Tuning an antibody Fv against a DUF2190 family protein

The surface this antibody Fv covers is mostly loops, with a few strand residues, on a DUF2190 family protein from Negativicutes. It mixes small and polar side chains with scattered charges. All structures and outcomes here are computed predictions, untested in the laboratory.

Target sequence: MATAKYIQRGETIDYTPQNDTGYLEVVPLASCIGVATEAIEKGKTGAVSLVGVYELPAATGLAIDVGDAVYWSKSDSCINKTAASNTPAGIAVAAKAEAGTTVLVKIG

Starting Fv: VH: QVQLVQSGAEVKKPGSSVKVSCKASGYTFTNYPIHWVRQAPGQGLEWIGVIVPYDDYIAYNQKFKGRATITADKSTSTAYMELSSLRSEDTAVYYCARQAYDEDYGYQAMDVWGQGTLVTVSS VL: QIQLTQSPSSLSASVGDRVTITCSASSSIYSVYWYQQKPGKAPKAWIYKTSILASGVPSRFSGSGSGTDYTLTISSLQPEDFATYYCQQKPYLIATFGGGTKVEIK

Here is the predicted structure of the unmutated complex.
């Protein structure tokens, strides 16, 4: 009978980036984003958080409401509301004015 | 009609400063960043910096940090770029450009450009 | 800082030729933008996010690429395509341009 084995709480994971990754840099994964909790050299393993509320760069000219599903654009290095070709990031936990440059996102 | 109109051409001596204006019309000025880009004669485009007028966020190309000053006046919908300690290699056409987000395609581009301002630095 | 290297710096081709311009990044990036500039004019946005044509851009233009290598292709060069083409990498609020490729019609 197949069963699960507990490994950890899952708030952080070990991650080995293909490029140098800075402290608090967004790490886009397959279906979510993480945030590096330390600087990680290319090819080295370091910690990436999968939980928390972070202030992230966000597209200017786009208003975001509390509870909106938001996405990370790898190409533009910011949060937007467009799902196509972007990585699910989580939900907005505060409103962002259209002119604003950041948004508070609950990841995970 | 979205439009960026820049101040006229200037001739400057080495060691002086120039301040170029960029007046926006046809949209809500504070909602969109304004970039500054220059082009020396026969050369390519070189990014100088950006301002977000809403909250005065500013970033510069490191090459120009300390010489370039980008500002905005929300009441006149006008952005400015001042370059100090001018040298002959600062002779260029200086452009302002608006960055806009397109929700349908999910991109941010410099979609509207000013007509350019020629700054000539010579003795 | 990402550096973008365009190749060739200039080219000369005949009407009807297929033209390919390259843009190489110093490290991996996710997309580029392309701008067309005619002499004495401001640049125009031409191709977004590697492959999306701006409004009014003829279908003979296309863009592709990934990682460090990106291309702009004109399938059948026309006289009105005489211009300089610039690639750009624009993460969030900062920008970097390639050196440009001047396309001349023989």

Numbering is sequential along each chain. Antibody residues are marked VH or VL, and unmarked residues belong to the target. Each variant is made from and compared with the current lead, initially the starting Fv.

The first variant is VH N31S/Y101F. VH Asn31 hydrogen-bonds to Glu98, while VH Tyr101 lies against Ala59, Leu62 and Asn80 and bonds to Thr82. Predicted binding is about the same, so neither mutation is kept. Serine preserves the Glu98 bond and phenylalanine the ring contacts, suggesting that the lost Thr82 bond is dispensable or offset by serine's new backbone bond with Gly61.

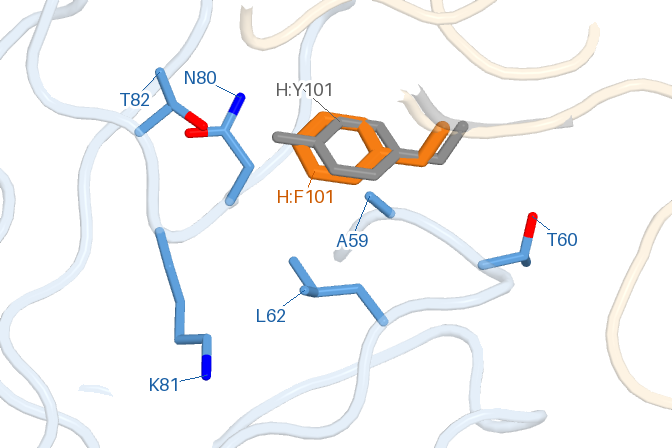
VH Y101F near Ala59, Leu62 and Thr82, with the old side chain gray, the new one orange and target residues blue. Here and below, any dashes link polar atoms that lie close in one sampled model; a bond that most other predictions lack is treated as absent in the text.

In VH Q108Y/VL P91D, the CDR-H3 glutamine touches Ala59 and bonds to the Thr60 backbone, and the CDR-L3 proline grazes Ser75 through Ser77. The calculation favors the pair, which becomes the current lead. Tyrosine keeps the glutamine's contacts and adds bonds to Thr60 and Asp76, while aspartate bonds to Ser77. VL Lys90 also gains a salt bridge with Asp76. This richer polar network probably explains the gain.

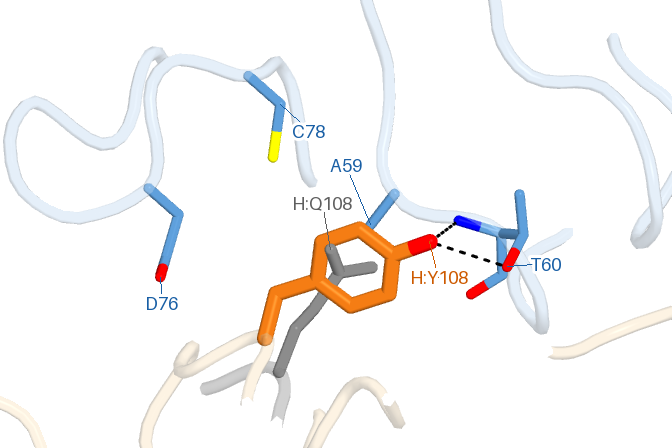
VH Q108Y with Ala59, Thr60 and Asp76.

VL Y30L replaces a CDR-L1 tyrosine resting against Lys74. Predicted binding is greatly reduced. Leucine touches Lys74 and Ser75, but VH contacts with Gly61, Glu98 and Asn80 slip. A purely aliphatic side chain may suit this polar patch poorly.

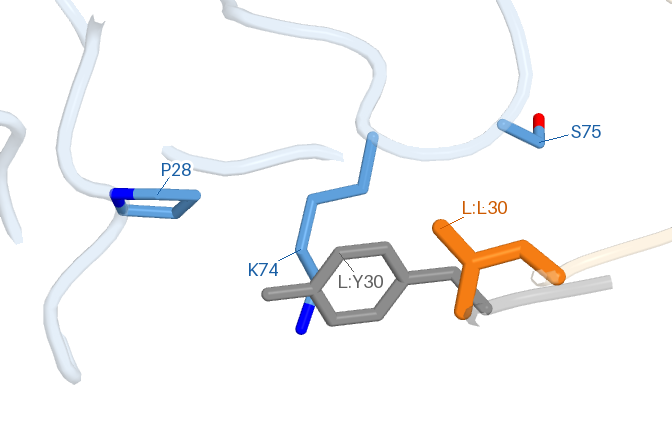
VL Y30L beside Pro28, Lys74 and Ser75.

VH N31S/VL Y30N changes the same tyrosine along with the CDR-H1 asparagine, which now contacts Thr60, Gly61 and Glu98. The pair is predicted to be harmless but is not adopted. Serine retains the backbone bonds, and VL Asn30 touches Lys74 and bonds to its backbone, perhaps compensating for the missing ring.

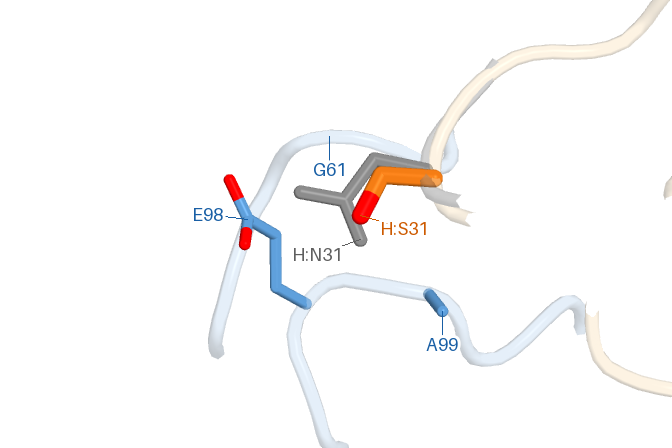
VH N31S near Gly61, Glu98 and Ala99.

VL Y30E trades the ring on Lys74 for an acid. This is expected to hurt. Glutamate touches Lys74 and Ser75 without forming a salt bridge, so it may pay for shedding water and get little back.

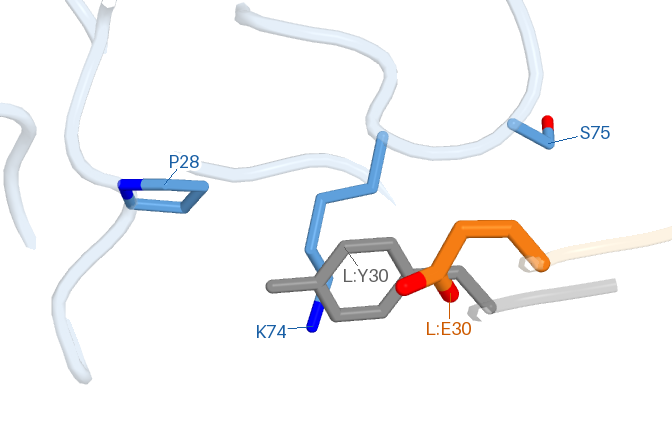
VL Y30E beside Lys74 and Ser75.

VH Y54M/VL Y92T replaces two tyrosines. The first, in CDR-H2, touches Ala99. The second, in CDR-L3, nestles among Pro57, Ala58, Ser77 and Cys78 and bonds to the backbones of Ala58, Thr101 and Asp76. The calculation strongly disfavors this variant and cannot place it reliably on the target. The damage cannot be apportioned between the mutations.

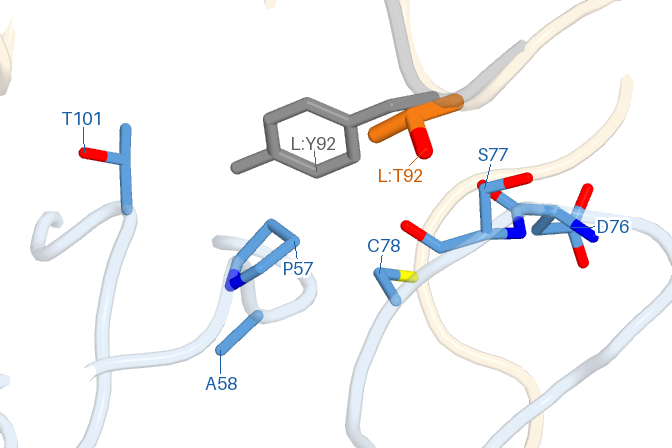
VL Y92T laid onto the current lead's pose, near Pro57, Ala58 and Cys78.

VL Y92G changes only the tyrosine in the niche by Pro57 and Cys78. It is predicted to be very harmful, again with no dependable binding orientation. Losing this tyrosine is apparently enough to unsettle the interface, although glycine's flexibility may contribute.

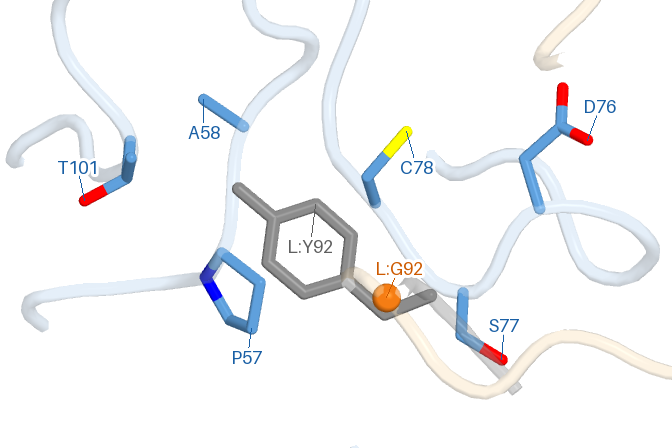
VL Y92G with Pro57, Ala58, Cys78 and Thr101.

VL D91I replaces the aspartate bonded to Ser77. Predicted binding is essentially unchanged, and aspartate stays. Isoleucine only brushes Asp76 and Ser77, so the bond seems to matter little, hinting that VH Tyr108 supplies most of the earlier gain.

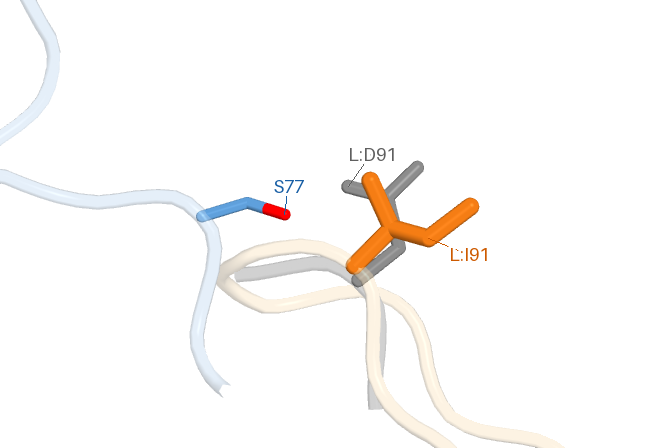
VL D91I beside Ser77.

VL Y92Q puts an amide in place of the ring that bridges Ala58 and Thr101. The calculation disfavors it. Glutamine keeps the hydrogen bonds and the Cys78 contact but no longer presses against Pro57, Ala58 or Ser77. The bonds alone seem insufficient without the ring's bulk.

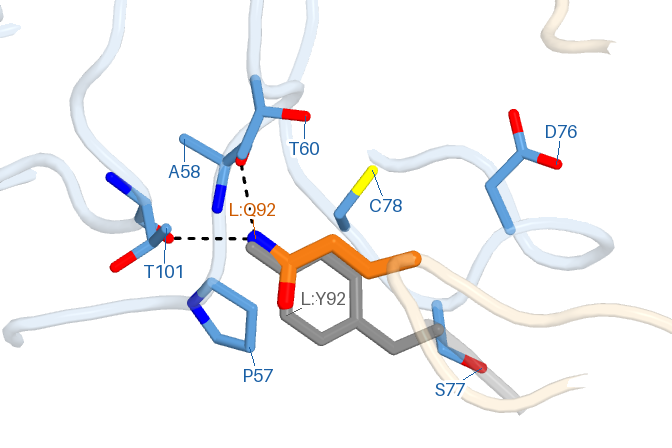
VL Y92Q among Pro57, Ala58, Cys78 and Thr101.

VH D104E lengthens a CDR-H3 aspartate that scarcely reaches Thr82. Predicted binding is reduced. Glutamate finds no lasting partner, and contacts elsewhere are both gained and lost, leaving no clear explanation.

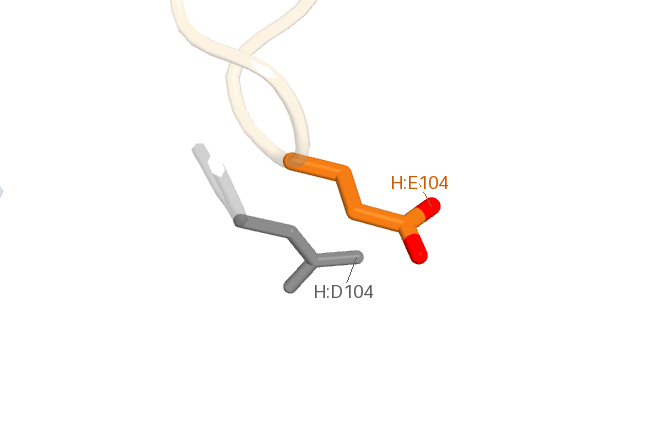
VH D104E, with no target residue close enough to draw.

VH G106D adds a side chain where CDR-H3 skims Ser73, Asp76, Asn80 and Thr82. It is predicted to be helpful and joins the current lead. Aspartate bonds to Asn80 and Asn86 and rests on Thr82. Asparagine amides are good donors for a carboxylate, which presumably outweighs repulsion from nearby Asp76.

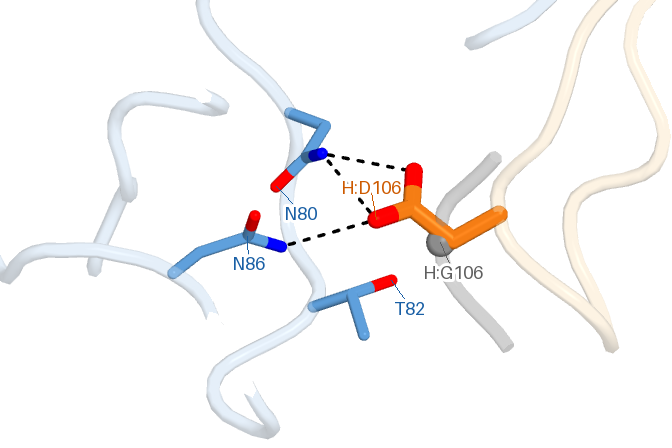
VH G106D with Asn80, Thr82 and Asn86.

VH E103S/D106G shortens a CDR-H3 glutamate lying on Leu62 and replaces the aspartate bonded to Asn80 and Asn86. Together they are expected to hurt. All those contacts vanish. Undoing the previous gain could account for the decline, so the serine's own effect is uncertain.

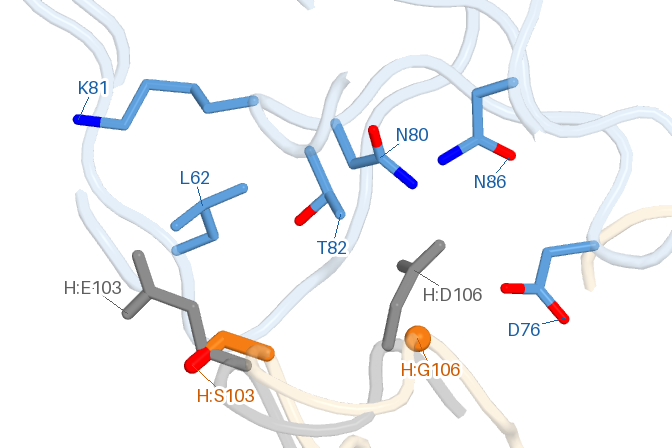
VH E103S/D106G near Leu62, Asn80, Thr82 and Asn86.

VL Y30L returns on the updated lead, where the tyrosine still leans on Lys74. Predicted binding again falls sharply. Leucine touches Lys74 and Ser75 as before, but now VH Tyr108 loses its bond to the Thr60 backbone. The same outcome in two backgrounds points to the substitution itself.

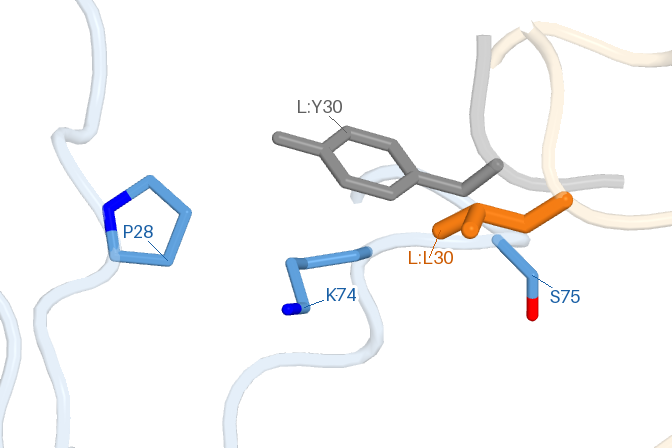
VL Y30L near Pro28, Lys74 and Ser75.

VL Y92S puts a small hydroxyl side chain where tyrosine lies against Pro57, Ala58 and Cys78 and bonds to the target's backbone. It is expected to hurt considerably. Only the main-chain bond with Asp76 remains. Serine is probably too short either to fill the niche or to reach Ala58 and Thr101 as glutamine does.

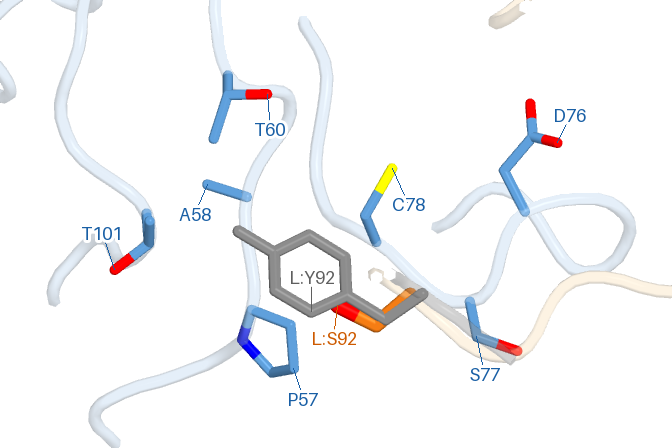
VL Y92S with Pro57, Ala58, Asp76, Cys78 and Thr101.

VH E103I/VL Y30R alters the residues touching Leu62 and Lys74, respectively. The combination is strongly disfavored by the calculation. Both contacts survive and arginine also reaches Ser75, so lost packing is no explanation. Repulsion between arginine and Lys74 is plausible, but neither mutation is tested alone.

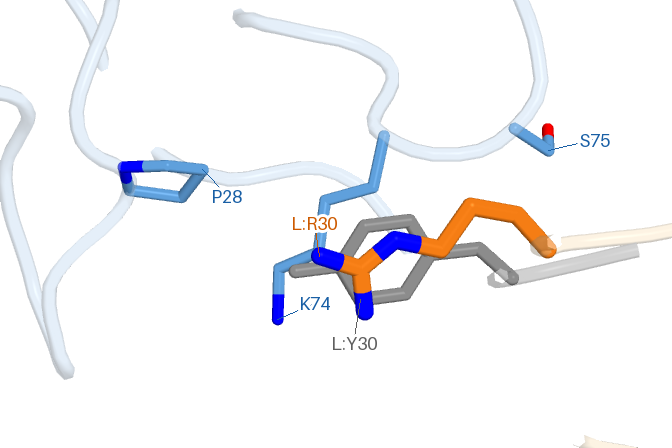
VL Y30R beside Pro28, Lys74 and Ser75.

VH Q99H exchanges a CDR-H3 glutamine that only grazes Thr60. Predicted binding is improved, and the variant becomes the current lead. Histidine makes equally faint contact, but VH Asn31 gains backbone bonds with Thr60 and Gly61 and settles against Glu98, while CDR-H2 gives up contacts with Ala97 and Thr101. The benefit may therefore be indirect, through a shift in how neighboring loops sit.

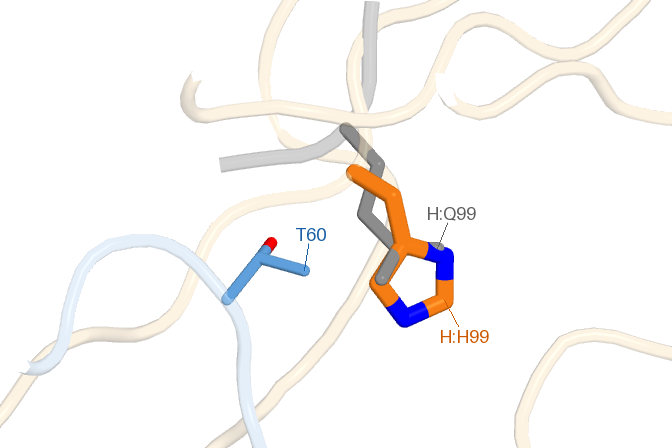
VH Q99H next to Thr60.

This last lead is the best design overall, carrying VH Q99H/G106D/Q108Y and VL P91D. Its predicted binding is greatly improved over the starting Fv, and its interface is modelled with confidence.

Final Fv: VH: QVQLVQSGAEVKKPGSSVKVSCKASGYTFTNYPIHWVRQAPGQGLEWIGVIVPYDDYIAYNQKFKGRATITADKSTSTAYMELSSLRSEDTAVYYCARHAYDEDYDYYAMDVWGQGTLVTVSS VL: QIQLTQSPSSLSASVGDRVTITCSASSSIYSVYWYQQKPGKAPKAWIYKTSILASGVPSRFSGSGSGTDYTLTISSLQPEDFATYYCQQKDYLIATFGGGTKVEIK

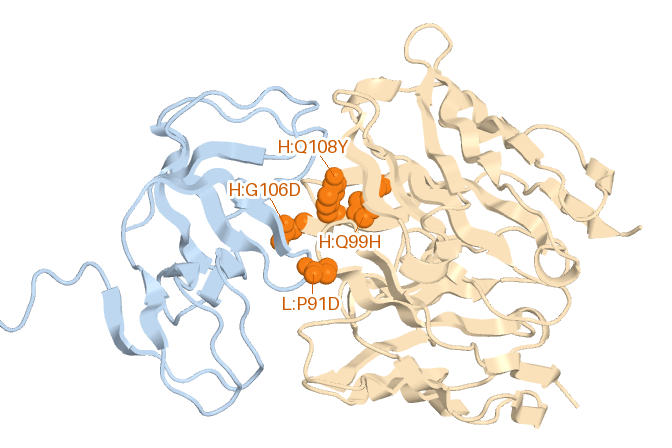
The final complex, with the target pale blue, the Fv pale orange and the side chains that differ from the start as orange spheres.

Against this target, the predictions favor tyrosines that both pack and hydrogen-bond. VL Tyr92 is the clearest anchor, filling the niche by Pro57 and Cys78 while bonding to the backbones of Ala58 and Thr101. VH Tyr108 appears to play a similar part between Thr60 and Asp76, whose charge is met by VL Lys90. Aspartate is preferred to glycine at VH 106, facing Asn80 and Asn86, and histidine to glutamine at VH 99. Either tyrosine or phenylalanine seems adequate at VH 101, and VH 31 and VL 91 tolerate the alternatives tried.

The calculations argue against shrinking VL Tyr92 or lengthening VH Asp104. At VL 30, beside Lys74, they favor tyrosine, or possibly a neutral polar residue such as asparagine, over leucine, glutamate and perhaps arginine.